# Mutations in an antibody Fv against ThiS

The target is the thiamine biosynthesis protein ThiS.

Target sequence: MTITCNGEAVSTTACSLADLLTARLGEPAPPGVAVAVNGEVLPRSVWAAPLLLEGDVVEIVTAVQGG

Starting Fv, with heavy chain (HC) and light chain (LC) each numbered sequentially: VH: EVQLVESGGGLVKPGGSLRLSCAASGYDIDEYVMHWVRQAPGKGLEWIGYIYPYRGLTHYNEKFKTRFTISVDKAKNSAYLQMNSLRAEDTAVYYCTRDNYDLLSLDYWGQGTLVTVSS VL: DIQMTQSPSSLSASVGDRVTITCRASEDVFRSLAWYQQKPGKVPKLLIYDASNLQTGVPSRFSGTGSGTDYTLTISSLQPEDVATYFCQQNLFLDHTFGQGTKLEIK

In silico complex, binder last:
């Protein structure tokens, strides 16, 4: 399927946020990460559910240490 | 203040049905994942399943998914556990508990309601 | 199916002792693990989330460690009010599985 992830088109076989996060960040529930799908921030408890659909807009926000 | 209150427990014969209620106050039930957990007398905690009401998303422990159904009435700010084909081994205290939105944890628990399945 | 196995099933310790309780997952849970305390006659209470983070209001004598499949809850100096059953729970997968519990008593 094709989704938008952080503003970029992504072709993926991932069906869940956990799968997507594993592919992008190396683990299924990394600490300090928030995820939104189509503008909705999803609770971490549902990240393993197969909720991703064709055309979804996913935003992954990670804690960034500056300075 | 967040509160969860279970009700609807009682004595039921094997093969019977019972619907448990979980009334939430102090927050909008639609915004948080809600879990049901049970504890047989003198035993440990057993996870039953959850509902994320905003998406209507449910997931169940395989052991229960053919007999138990979790639902929500948003207007009453309440969750329900429908239990069918009850057996003696379903005798337990049943808890509803709220998932912490940002952290994988169950931060508020109801007081529990006792279900006894006996001839 | 992921299985969560706690050790020991029960233990007795003296006030002031260091107590450790372990939780082993049948596969890597990536630190998505919580610890709960249930005092006699009470409902469960969250102690530790994400394997090592202390929930607000929990005394600093409680700590959690671990990664992969092996996790530990430690009470650095046991107090009388710590008499309880302790449960671990993994919350990474679709099922949110509890361990079978560890009953802690004061001798």

Every structure and effect here comes from computing and comparing predicted interfaces, and none is measured.

Mutant 1. With HC p.Arg55Gly applied, predicted binding falls below that of the starting design, our baseline. In CDR-H2, HC Arg55 forms a salt bridge with target Glu40 and lies against target Leu42. Glycine keeps neither contact, and HC Tyr101 also loses its hydrogen bond to the target's Val41 backbone. Arginine's charge and reach both seem useful, and it stays.

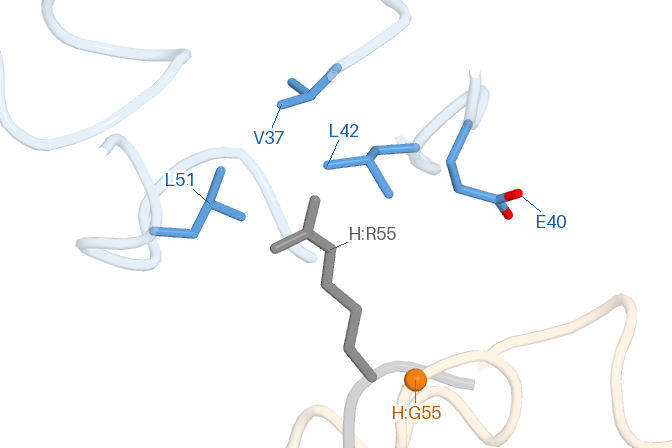
HC p.Arg55Gly near target Val37, Glu40, Leu42 and Leu51, with the old side chain gray, the new orange and the target blue. Here and below, any dashes link polar atoms that lie close in one sampled model; a bond that most other predictions lack is treated as absent in the text.

Mutant 2. In silico, the affinity of HC p.Tyr50Asp/p.Tyr101Glu declines relative to the baseline. HC Asp50 gives up tyrosine's contact with target Val46, while HC Glu101, in CDR-H3, keeps target Pro43 but loses Val41. The binder's contacts with target Ser45 and Ala49 also thin out. Carboxylates plausibly suit this nonpolar surface poorly, though we cannot apportion the loss between them.

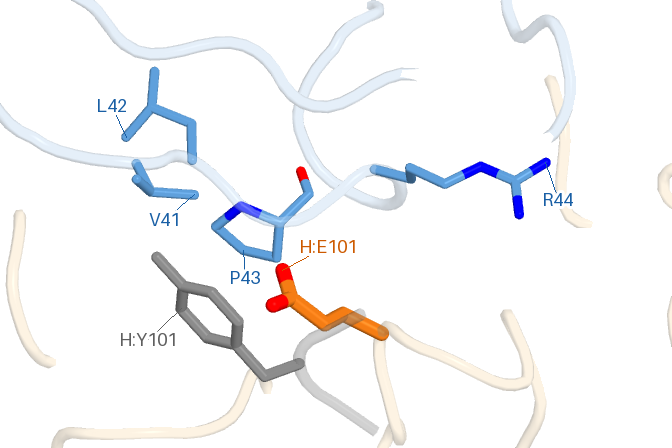
HC p.Tyr101Glu beside target Val41, Leu42, Pro43 and Arg44.

Mutant 3. Following LC p.Phe30Gly, the binder is expected to bind far less tightly. The CDR-L1 phenylalanine rests on target Glu27 and Pro28, and glycine has no lasting contact. Aromatic rings pack well against proline, so losing that pairing probably explains the drop, perhaps along with a floppier loop.

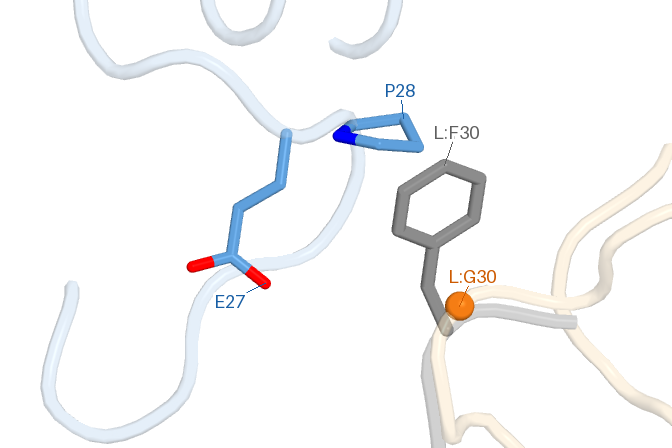
LC p.Phe30Gly beside target Glu27 and Pro28.

Mutant 4. The HC p.Tyr54Lys/LC p.Ser32Asn mutant binds better, according to the prediction. HC Lys54 lies against target Glu40, as tyrosine does. LC Ser32 grazes target Ala29, and asparagine brushes Arg44 as well. A positive charge near Glu40 may help, but lysine makes no salt bridge, and these small contact changes neither explain the gain nor single out one mutation. Both enter the baseline.

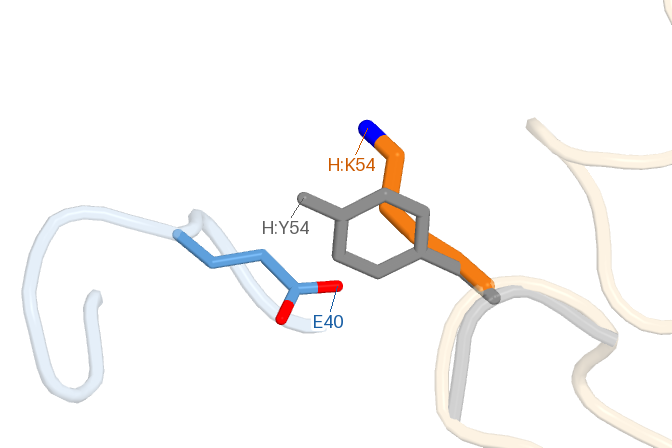
HC p.Tyr54Lys beside target Glu40.

Mutant 5. Grafting HC p.Tyr52Trp/p.Leu57Pro onto the baseline greatly loosens its modelled grip. In CDR-H2, HC Tyr52 hydrogen-bonds to target Glu40 and packs against Pro43. Tryptophan spreads across target Glu40, Leu42, Pro43 and Val46 without that bond. HC Pro57 trades target Val46 and Ala49 for Leu51, and HC Arg55 leaves target Leu42. Either the bulky ring or proline's constrained backbone could be unsettling the loop.

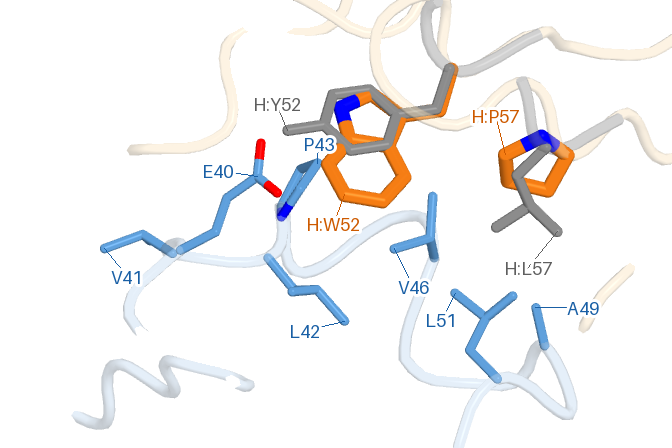
HC p.Tyr52Trp/p.Leu57Pro with target Glu40 to Pro43, Val46, Ala49 and Leu51.

Mutant 6. For predicted binding, LC p.Asn32Gln/p.His96Asn makes little difference. LC Gln32 remains peripheral, skimming target Ala29 and Pro31. In CDR-L3, the baseline's LC His96 packs on target Ser45 and hydrogen-bonds to its backbone, while asparagine does neither. The salt bridge from LC Asp50 to target Arg44 also goes. New contacts may compensate, including a backbone hydrogen bond between HC Tyr101 and target Arg44. The baseline stands.

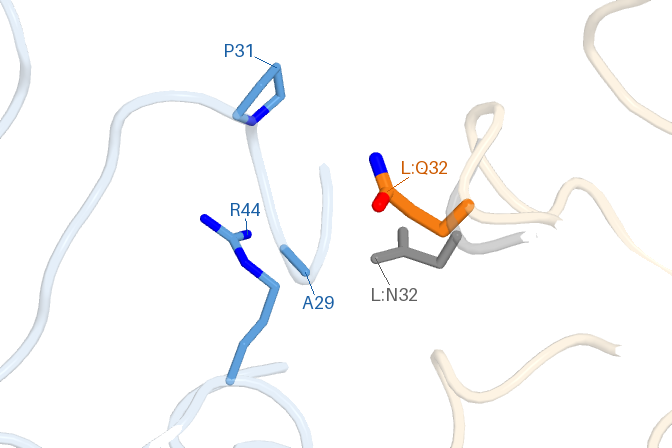
LC p.Asn32Gln near target Ala29, Pro31 and Arg44.

Mutant 7. With HC p.Tyr101Trp applied, binding is predicted to hold steady. In this baseline, HC Tyr101 packs only on target Pro43. Tryptophan adds target Val41 and Leu42, plus a backbone hydrogen bond with Arg44. However, LC Asp50 loses its salt bridge and LC His96 its hydrogen bond, so the changes may cancel. We keep tyrosine.

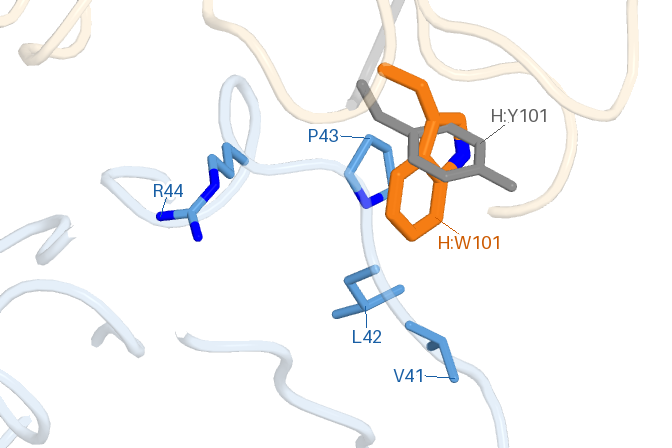
HC p.Tyr101Trp beside target Val41, Leu42, Pro43 and Arg44.

Mutant 8. The computed affinity of HC p.Tyr52Lys/p.Leu104Asn drops far below the baseline's. HC Lys52 turns the hydrogen bond with target Glu40 into a salt bridge and still touches Pro43. In CDR-H3, HC Leu104 packs on target Arg44 and Ser45; asparagine keeps the first and hydrogen-bonds to the backbone of the second. These attractive-looking contacts do not explain the loss. Remember that polar groups must shed water to form them, which has a cost.

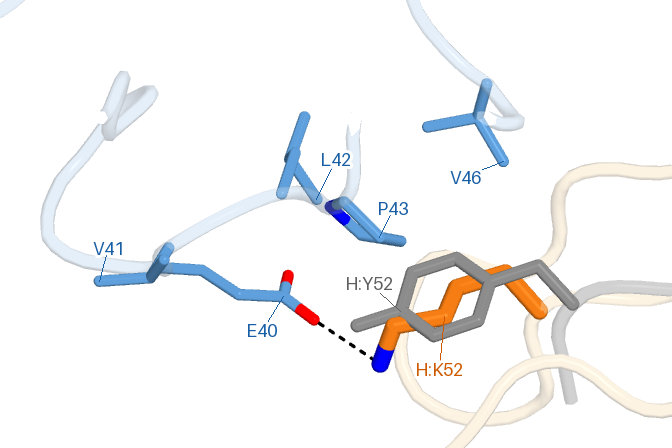
HC p.Tyr52Lys beside target Glu40 to Pro43 and Val46.

Mutant 9. Following HC p.Val33Ile/LC p.Leu94Ile, the binder should bind less tightly in the model. In CDR-H1, HC Val33 touches target Pro43, and isoleucine extends to Ser45 and Val46. LC Ile94 covers target Ala48 and Ala49 just as leucine does. Meanwhile, HC Leu57 loses target Ala49 and HC Leu104 loses target Ser45. Either change of shape could be nudging neighbors aside in a snug interface.

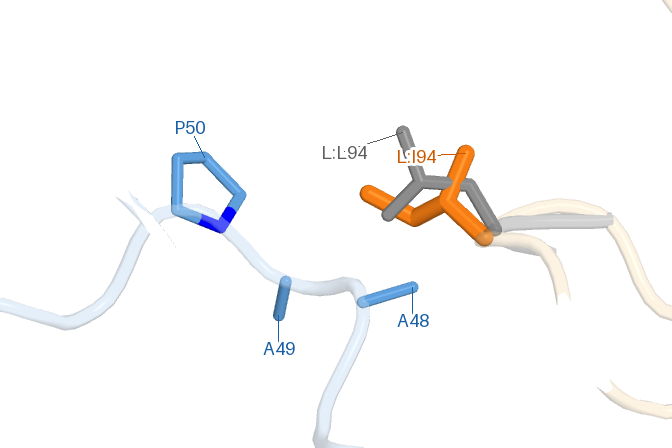
LC p.Leu94Ile beside target Ala48, Ala49 and Pro50.

Mutant 10. The HC p.Tyr101His mutant is predicted to bind about as well as the baseline. Histidine takes over tyrosine's packing on target Pro43. Taken with the tryptophan result, this suggests that rings of quite different sizes can do the job. Tyrosine stays.

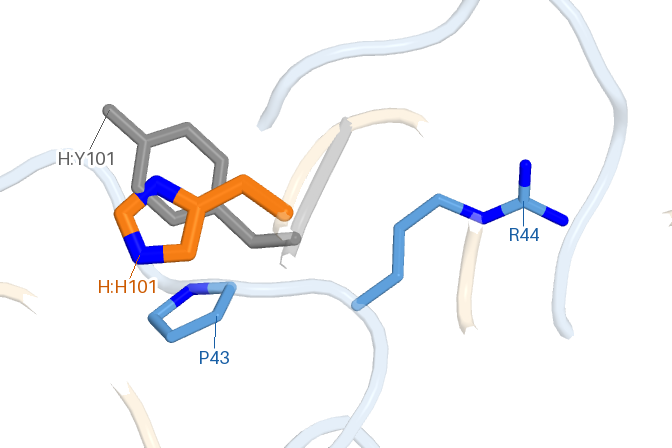
HC p.Tyr101His beside target Pro43 and Arg44.

Mutant 11. Grafting HC p.Tyr52Leu onto the baseline leaves its modelled grip about the same. Leucine keeps target Pro43 but cannot hydrogen-bond to Glu40. HC Val33 slips off target Pro43, and HC Leu104 off target Ser45. The tyrosine's hydrogen bond therefore looks dispensable, and its absence alone is unlikely to account for mutant 5. The baseline is unchanged.

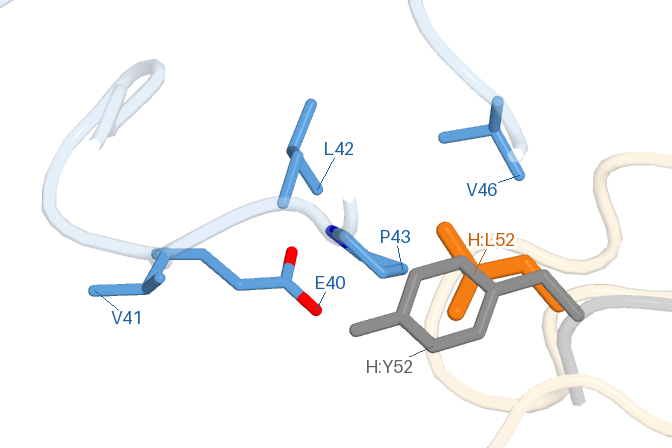
HC p.Tyr52Leu beside target Glu40 to Pro43 and Val46.

Mutant 12. For predicted binding, HC p.Asp99Thr is very harmful. In CDR-H3, HC Asp99 hydrogen-bonds to target Ser45, which threonine only grazes. LC His96 also loses both its packing and its hydrogen bond at that serine. Since mutant 6 tolerates losing the histidine's contacts, the aspartate is probably the more important partner, its carboxylate being a strong acceptor for a hydroxyl.

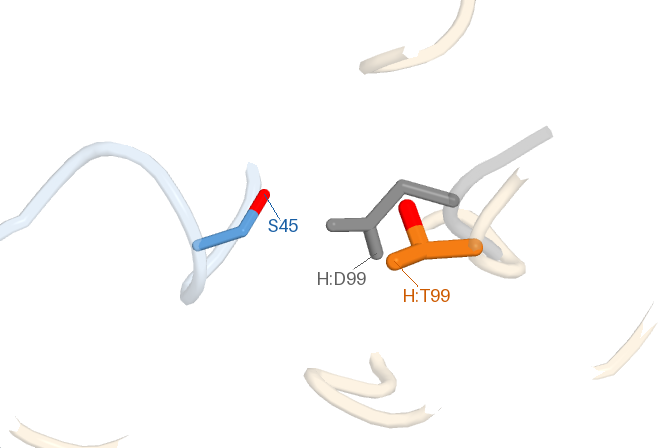
HC p.Asp99Thr beside target Ser45.

Mutant 13. With HC p.Tyr52Trp/p.Tyr101Arg applied, predicted binding is reduced. HC Trp52 again covers more surface without hydrogen-bonding to target Glu40. HC Arg101 keeps target Pro43 and adds a backbone hydrogen bond with Arg44. HC Arg55 again leaves target Leu42, HC Leu57 shifts from target Ala49 to Leu51, and LC His96 loses its hydrogen bond. The recurring change at HC Arg55 suggests crowding by tryptophan, but neither mutation is tested alone.

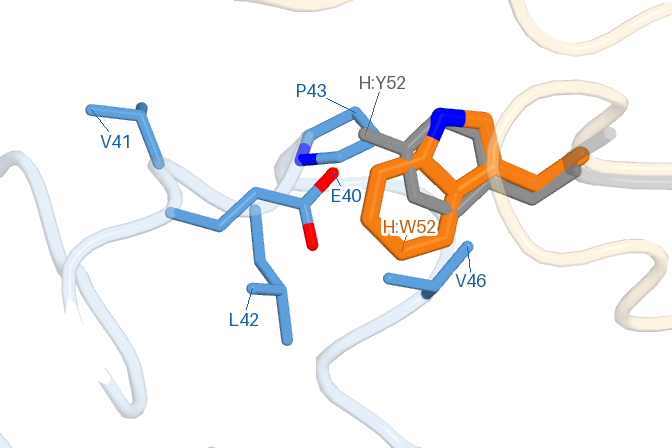
HC p.Tyr52Trp beside target Glu40 to Pro43 and Val46.

Mutant 14. In silico, the affinity of LC p.Leu92Ser is on par with the baseline. The CDR-L3 leucine packs on target Pro28, whereas serine just brushes Pro28 and Ala48. LC His96 loses its hydrogen bond, but HC Tyr52 gains target Val46 and HC Tyr101 a backbone bond with target Arg44. Leucine stays, though it seems to matter much less than LC Phe30 on the same proline.

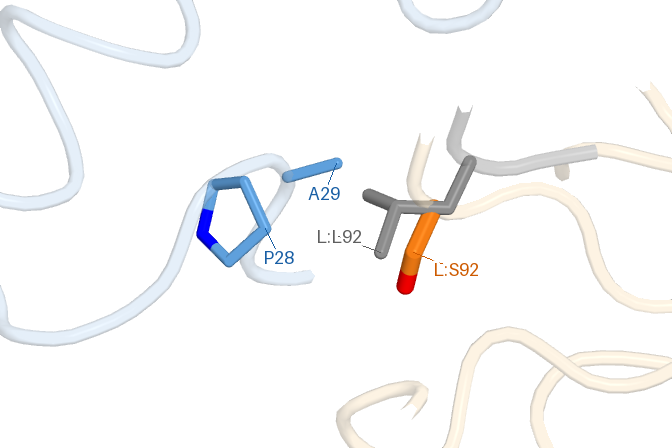
LC p.Leu92Ser near target Pro28 and Ala29.

Mutant 15. Following HC p.Leu57Tyr, the binder is expected to hold about as tightly as the baseline. Tyrosine keeps target Ala49 and exchanges Val46 for Leu51, while HC Tyr52 picks up target Leu42 and Val46. HC Lys54 and HC Arg55 stop packing on target Glu40 and Leu42, respectively. The packing appears merely redistributed, and we keep leucine.

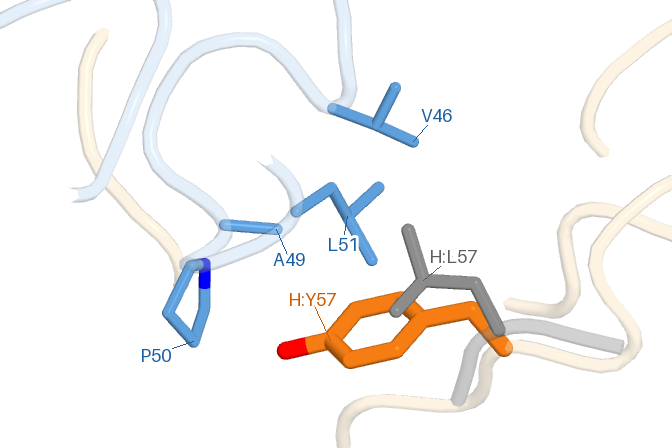
HC p.Leu57Tyr near target Val46, Ala49, Pro50 and Leu51.

Mutant 16. The HC p.Leu104Asn mutant binds better, by prediction, and becomes the baseline. Asparagine keeps leucine's contact with target Arg44 and gives up Ser45, this time with no hydrogen bond. The contacts do not explain the gain, though a polar amide may suit these polar neighbors better. The result also points to HC Lys52, alone or in combination, as the problem in mutant 8, perhaps because it sits near HC Lys54 and HC Arg55.

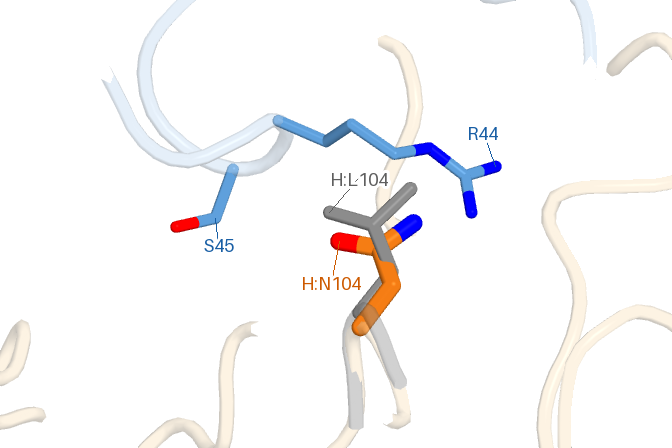
HC p.Leu104Asn beside target Arg44 and Ser45.

The best design carries HC p.Tyr54Lys/p.Leu104Asn and LC p.Ser32Asn. It is predicted to bind far better than the starting Fv, with a confidently modelled interface.

Final sequences: VH: EVQLVESGGGLVKPGGSLRLSCAASGYDIDEYVMHWVRQAPGKGLEWIGYIYPKRGLTHYNEKFKTRFTISVDKAKNSAYLQMNSLRAEDTAVYYCTRDNYDLNSLDYWGQGTLVTVSS VL: DIQMTQSPSSLSASVGDRVTITCRASEDVFRNLAWYQQKPGKVPKLLIYDASNLQTGVPSRFSGTGSGTDYTLTISSLQPEDVATYFCQQNLFLDHTFGQGTKLEIK

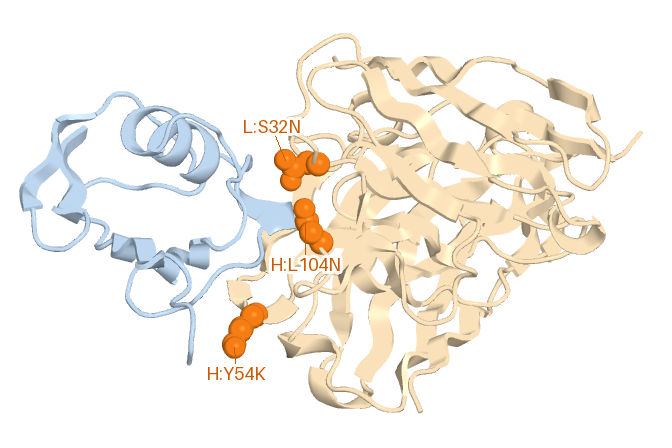
The final complex, with the target pale blue, the binder pale orange and the mutated side chains as orange spheres.

For this target, the predictions favor three anchors: an aromatic ring at LC Phe30 against target Glu27 and Pro28, a carboxylate at HC Asp99 for target Ser45, and a long, positive side chain at HC Arg55 for target Glu40. They also favor polar asparagine at HC 104 beside target Arg44, and HC Lys54 with LC Asn32 as a pair.

Around target Pro43 and Val46, they favor moderate, uncharged packing. Tyrosine or leucine serves at HC 52 and HC 57, and tyrosine, histidine or tryptophan at HC 101, while LC 92 tolerates a small residue.

Avoid trimming the anchors. With less certainty, because these appear only in double mutants, avoid tryptophan or lysine at HC 52, proline at HC 57, charges at HC 50 or HC 101, and the paired isoleucines at HC 33 and LC 94. Extra contacts alone do not reliably improve predicted binding, so check what each new side chain costs its neighbors.